The target was a myosin tail domain-containing protein from Bilateria, a family known for long helices that form coiled coils.

Target sequence: MDPTLRIIVLLKDFEVSQLNNRIEDEQAVTIQLQKKLKELQARIEELEEELEAERAARAKVEKQRADLARELEEISERLEEAGGATSAQIEMNKKREAEFLKLRRDLEEATLQHEATAATLRKKQADSVADLGEQIDNLQRVKQKLEKEKSELRLELDDVVSNMEHIVKTKVG

The starting design was a minibinder of 65 residues, with two helices joined by a loop: SDDDEKAANQREAQRLSAEGKEVLKQMFRVLMNNPPDDPAADRRYDRLLRRGRRIVDRIVEIRAQ

Backbone model:
């Protein structure tokens, strides 16, 4: 075998090895990015489920609050119609009404304070979903770039291999 | 995590708020459907009042966490 041809073949073999190593490196990065994308997508699904459950629970509470407000108006109308009670009965009715109204106020206050906290939590969760979506978009861009670079390296490798095979065939033959 | 625990506490407080409103409805029915000197109605009203108070205290406790 011609010494000059041997050197050319060895140089091409080295180029092939280097291109294969680069392709393997980019494949490993792509696989890691795919794994991260799956993890982020699963986390987004969890956060979206939590947000929907919170919205459904809030809607139910609002409906119950509206129903209670309607019933309390009915109480006021009936209590105004009540009459003919002794002095002791009047004082007991006032005590019971005061206890009922205080419990109602305390529940409304506690509920309103909780709803303010829930609104803050909902916003924090929505911001987290938006941030993760941006991360997914960015990772998808990087993945697409690496896939393009991998395809370009494959074409370059095929070209080198073809040149080496052509050189060997025409010089040996 | 702290965010997951806070979300669970918020859902529990919403459930308790709904339960408290149901207790108020039942207290109203006792007041409207029973005479003032009915001892059974008085006992039922007092039980509902205590339950309602515990519910409100629990909601406040969850918020303070």
């Amino acid at each position: 075998m011609d010494p000059t041809l041997r050197i050319i073949v060895l140089l091409k073999d080295f180029e092939v090895s280097q291109l294969n190593n680069r392709i393997e490196d980019e494949q490993a990065v792509t696989i890691q990015l795919q794994k991260k994308l799956k993890e982020l997508q699963a986390r987004i699904e969890e956060l979206e489920e939590e947000l929907e459950a919170e919205r459904a629970a809030r809607a139910k509470v609002e409906k119950q609050r509206a129903d209670l407000a309607r019933e309390l108006e009915e109480i006021s109308e009936r209590l105004e119609e009540a009459g003919g009670a002794t002095s002791a009965q009047i004082e007991m009715n006032k005590k019971r009404e005061a206890e009922f109204l205080k419990l109602r106020r305390d529940l409304e206050e506690a509920t309103l304070q909780h709803e303010a906290t829930a609104a803050t939590l909902r916003k924090k969760q929505a911001d987290s979903v938006a941030d993760l979506g941006e991360q997914i978009d960015n990772l998808q861009r990087v993945k697409q770039k690496l896939e393009k670079e991998k395809s370009e390296l494959r074409l370059e490798l095929d070209d080198v291999v073809s040149n080496m095979e052509h050189i060997v065939k025409t010089k040996v033959g | 995590s702290d965010d997951d625990e806070k979300a669970a506490n918020q859902r529990e407080a919403q459930r308790l708020s709904a339960e408290g409103k149901e207790v108020l409805k039942q207290m109203f029915r006792v007041l409207m459907n029973n005479p003032p000197d009915d001892p059974a109605a008085d006992r039922r009203y007092d039980r509902l009042l205590r339950r309602g108070r515990r519910i409100v205290d629990r909601i406040v406790e969850i918020r303070a966490q």

The site spanned two helical stretches of the target, roughly E50 to L79 and Q89 to Q125, where nonpolar residues such as L68, I75, F100, L103 and L107 lay among many charged ones. All structures and binding changes described here were computed, not observed in experiments.

## Trial 1: Q14Y

Q14, in the binder's first helix, rested against target A57. When Q14Y was applied, predicted binding strengthened. The tyrosine lay against target E54, A57, R58, V61, H114 and A118 and formed hydrogen bonds to E54 and E115. A large ring with a polar tip probably suited this spot because it could bridge both target stretches. The change was carried forward.

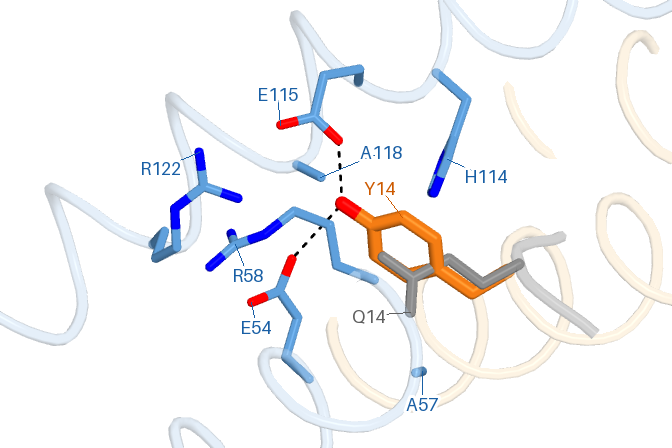
Q14Y beside target E54, A57, R58, H114, E115 and A118, with the old side chain gray, the new one orange and the target's residues blue. Here and below, any dashes link polar atoms that lie close in one sampled model; the text follows the consensus of the predictions, so the two can differ.

## Trial 2: Y45W

Y45, in the binder's second helix, leaned on target R96 and hydrogen-bonded to the backbone of R96 and F100. According to the model, Y45W left binding about the same. Tryptophan touched R96 and F100 and hydrogen-bonded to E99, while binder D46 lost its salt bridge to R96. Gains and losses may have cancelled, and tyrosine stayed.

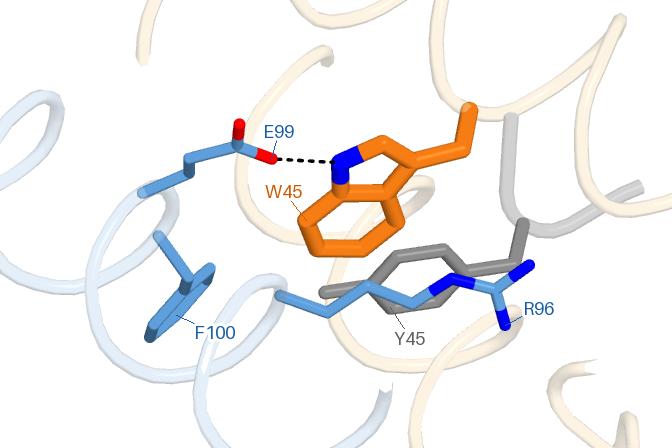
Y45W with target R96, E99 and F100.

## Trial 3: S17P/L24M/I59R

Binder S17 touched target V61 and hydrogen-bonded to T111, L24 nestled among L68, F100, L103 and R104, and I59 met A110. Compared with the best design so far, S17P/L24M/I59R was predicted to reduce affinity greatly. The variant could not be placed reliably on the target. Proline, which disrupts helices, was a plausible cause, but no change was tested alone.

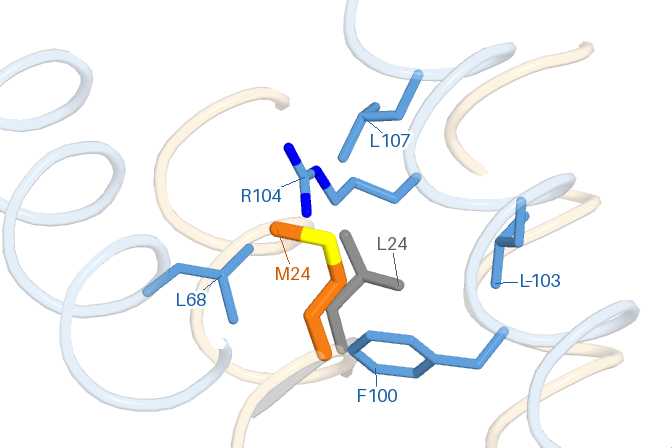
L24M, with the variant laid onto the earlier design's pose, near target L68, F100, L103, R104 and L107.

## Trial 4: G20A/M32Q/R53M

Binder G20 grazed target L107, M32 lay against I75 and R78, and R53 formed a salt bridge with D106 close to the like charge of K102. For G20A/M32Q/R53M, the computed verdict was a large loss. No dependable binding arrangement emerged. Crowding at position 20, added polarity beside I75 or removal of the charge pair could each have contributed.

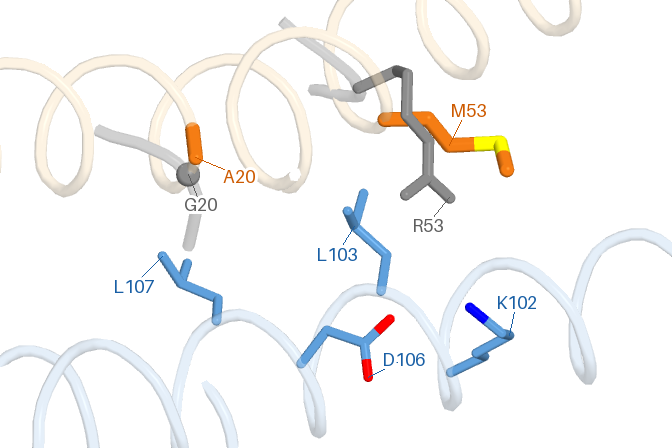
R53M and G20A with target K102, L103, D106 and L107.

## Trial 5: D46W

D46, in the binder's second helix, paired with target R96 and sat near the like-charged E99. The D46W variant was predicted to bind less strongly than the best design so far. Tryptophan lay against K95, R96 and E99, a charged patch that may have been a poor setting for a bulky ring. The broken salt bridge was an incomplete explanation, since trial 2 had lost it without evident cost.

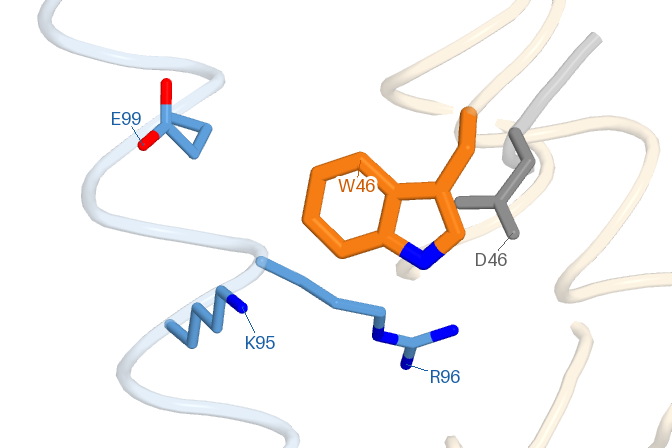
D46W with target K95, R96 and E99.

## Trial 6: P36S/Y45D/D46W

P36, in the binder's loop, touched target Q89 and N93, while Y45 and D46 both engaged R96. Carrying P36S/Y45D/D46W, the binder was expected to attach far less firmly. Its position on the target was uncertain. D46W had already been unfavorable alone, and replacing the ring at 45 with an acid near target E99 may have compounded the damage.

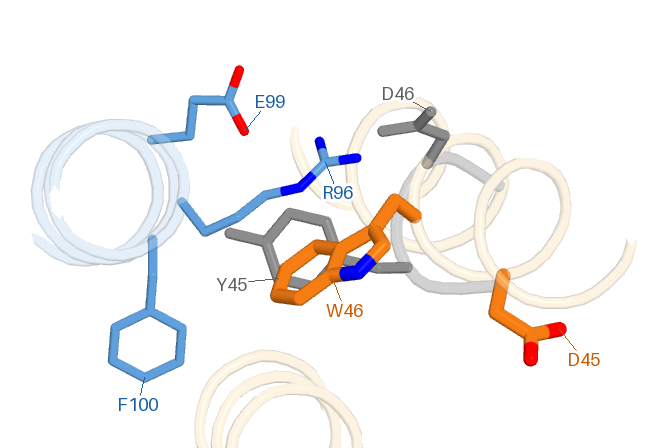
Y45D and D46W, with the variant laid onto the earlier design's pose, near target R96, E99 and F100.

## Trial 7: Q10N/S17Q/N33Y

Along the binder's first helix, Q10 touched target A118 and hydrogen-bonded to H114, S17 engaged V61 and T111, and N33 had no consistent partner. With Q10N/S17Q/N33Y applied, modelled binding grew stronger.

N10 kept the bond to H114 and touched A118 and L121. Q17 lay against V61 and T111 and also bonded to H114, while Y33 brushed I75 and R78. Amides seemed well suited to the histidine, though no single change could be credited. All three were carried forward.

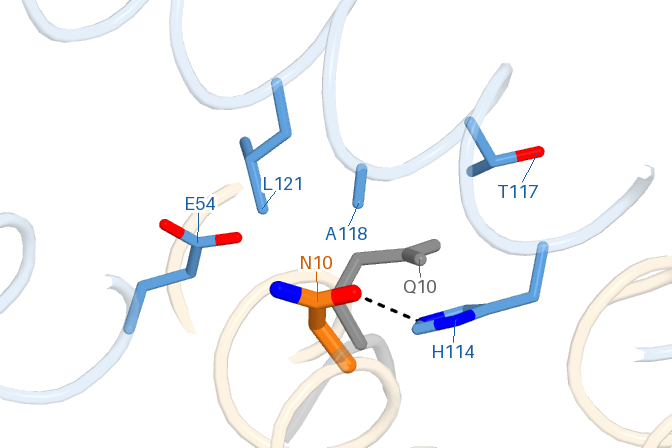
Q10N with target E54, H114, T117, A118 and L121.

## Trial 8: Y45W

In the updated binder, Y45 still touched target R96 and bonded to the backbone of R96 and F100. The model indicated that Y45W left binding essentially unaffected. Tryptophan again met R96, F100 and E99, and binder D46 again lost its salt bridge. Either ring appeared to serve, and tyrosine remained.

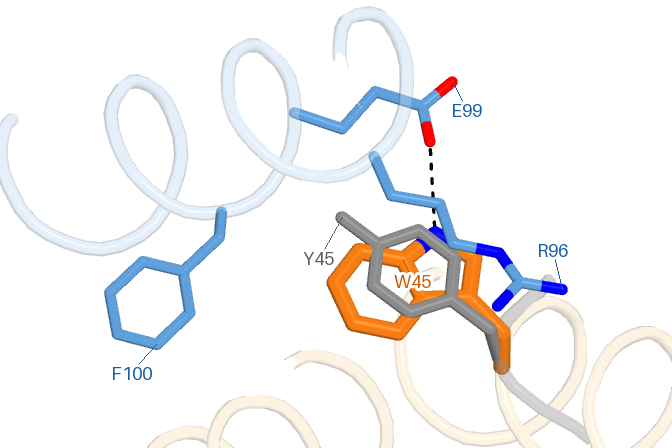
Y45W beside target R96, E99 and F100.

## Trial 9: Y33F

Y33, at the end of the binder's first helix, made glancing contact with target I75 and R78. Relative to the best design so far, Y33F was predicted to preserve affinity. Phenylalanine only skimmed R78, suggesting that the hydroxyl added little at this edge of the interface. The change was not kept.

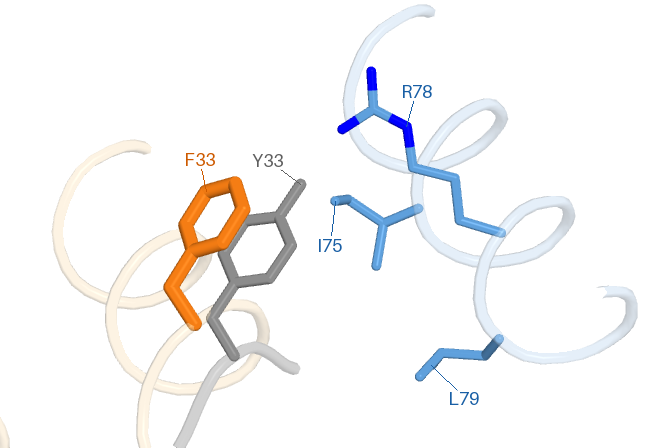
Y33F with target I75, R78 and L79.

## Trial 10: A18Q

A18, in the binder's first helix, lightly touched target V61 and Q64. The modelled result of A18Q was a large loss of binding. Glutamine hydrogen-bonded to Q64 and binder N10 gained a bond to E54, but Y14 lost its hold on E54 and N10 left A118. The longer side chain probably shifted the helix, disturbing contacts worth more than the new bonds.

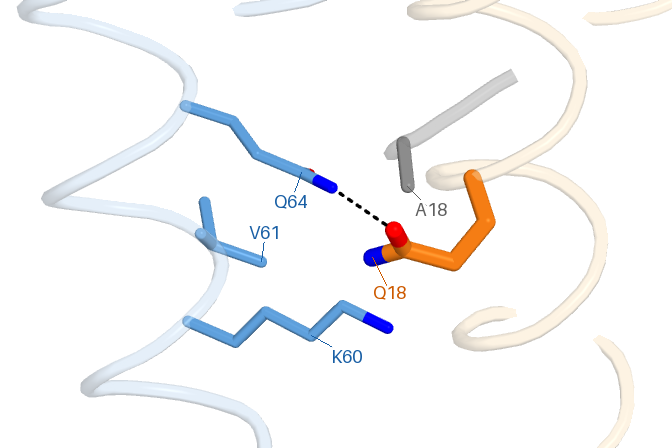
A18Q with target K60, V61 and Q64.

## Trial 11: M32Y/P36S/V56F

Binder M32 rested on target I75 and L79, P36 on Q89, and V56 on D106 and L107. In the prediction, M32Y/P36S/V56F bound about as strongly as the best design so far. Y32 kept the same partners and S36 only grazed Q89. F56 also reached A110, but binder I59 lost that contact and L49 left L103. The added bulk seemed to redistribute contact, and the changes were set aside.

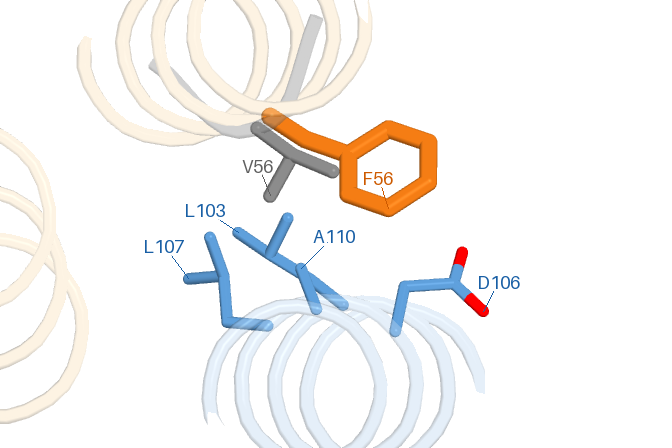
V56F with target L103, D106, L107 and A110.

## Trial 12: Y33L

Binder Y33 lay at the fringe of target I75 and R78. With Y33L, the binder was expected to attach with roughly equal firmness. Leucine just reached I75. Together with Y33F, this suggested that the position needed neither a hydroxyl nor a ring. Tyrosine was retained.

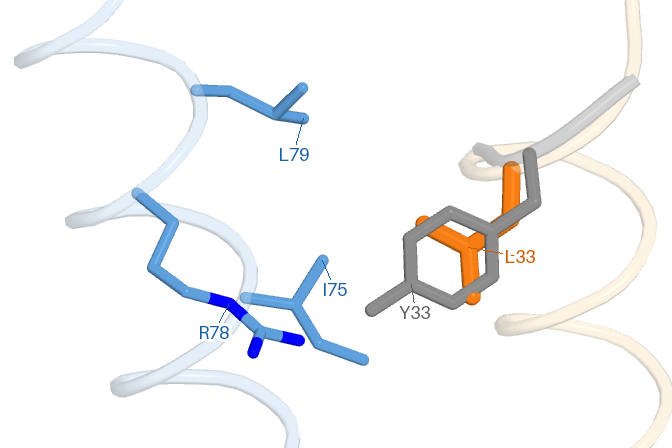
Y33L with target I75, R78 and L79.

## Trial 13: K21I

K21, midway along the binder's first helix, lay against target Q64 and R65. When K21I was introduced, predicted binding strengthened. Isoleucine kept both partners and added L68. It probably helped by extending nonpolar packing and removing a positive charge near R65. The change was carried forward.

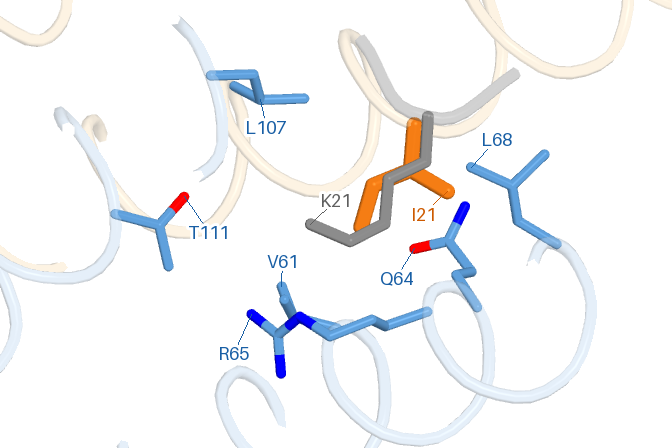
K21I with target V61, Q64, R65, L68, L107 and T111.

## Trial 14: L31M

L31, late in the binder's first helix, contacted target R96 and F100. According to the model, L31M made no clear difference to binding. Methionine kept those contacts and reached E97, but a nonpolar side chain probably had little to gain from an acidic neighbor. Leucine stayed.

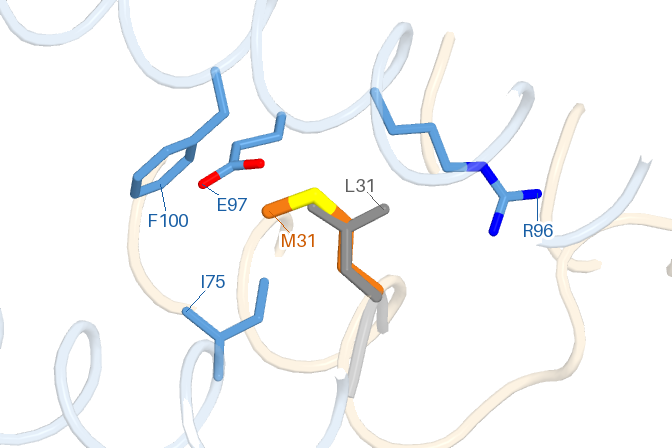
L31M with target I75, R96, E97 and F100.

## Trial 15: L49Q

L49, in the binder's second helix, touched target E99 and L103. Against the best design so far, L49Q was predicted to leave affinity about level. Glutamine stayed beside E99 but lost L103. That contact seemed dispensable, perhaps because binder L24 and M27 also covered L103. The change was not adopted.

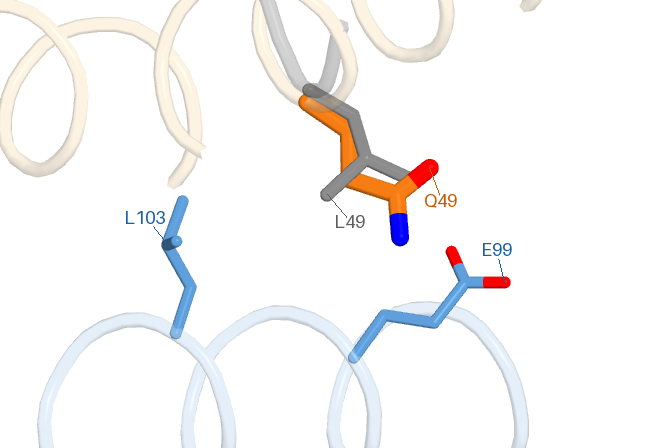
L49Q with target E99 and L103.

## Trial 16: V30I/Y45W/V60K

Binder V30 had no regular target contact, Y45 engaged R96 and the backbone of F100, and V60 grazed A110. For V30I/Y45W/V60K, the computed verdict was neutral. I30 and K60 only brushed R96 and A110, respectively, and W45 behaved as before. Binder R53 lost both its salt bridge to D106 and its proximity to K102, effects that may have offset each other. None of the changes was kept.

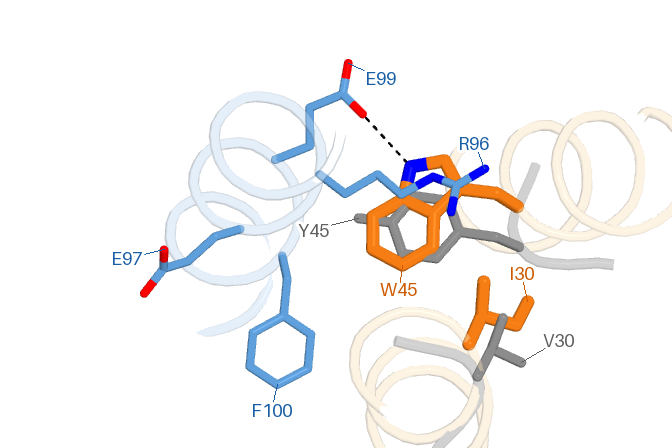
Y45W and V30I with target R96, E97, E99 and F100.

## The resulting design

The best design overall came from trial 13 and carried Q10N/Q14Y/S17Q/K21I/N33Y, all in the first helix. It was predicted to bind far better than the starting design, with a confidently modelled interface.

Final sequence: SDDDEKAANNREAYRLQAEGIEVLKQMFRVLMYNPPDDPAADRRYDRLLRRGRRIVDRIVEIRAQ

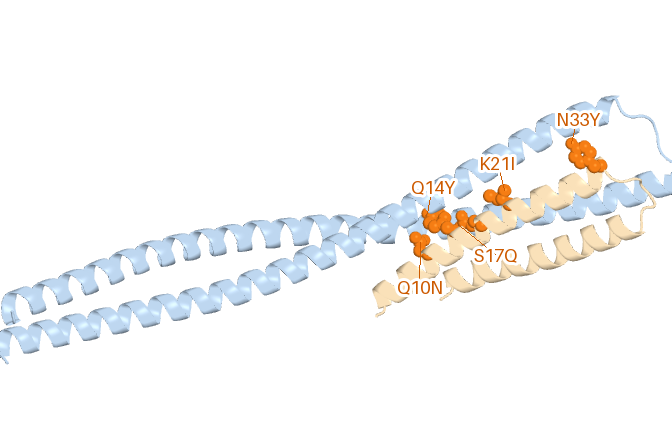
The whole final complex, with the target pale blue, the binder pale orange and the side chains that differ from the start as orange spheres.

## What the target wanted

The predictions favored a first helix that matched the target's alternating polar and nonpolar patches. The clearest preferences were tyrosine at binder position 14, bridging target E54 and H114, and isoleucine at 21, beside R65 and L68. Amides at 10 and 17, both bonded to H114, were favored as part of a group.

Nonpolar binder residues L24, M27, F28, L31 and M32 covered the target surface around L68, I75, F100 and L103, although most were never varied alone. On the second helix, either tyrosine or tryptophan suited position 45 beside target R96. Positions 31, 33 and 49 accepted the alternatives tried without predicted gain.

The predictions argued against glutamine in place of the small A18 and tryptophan in place of the acidic D46. More tentatively, since these came only in combinations, they discouraged proline within the first helix and an acid at 45. An added contact seemed useful only when its chemistry fitted and the neighboring contacts survived.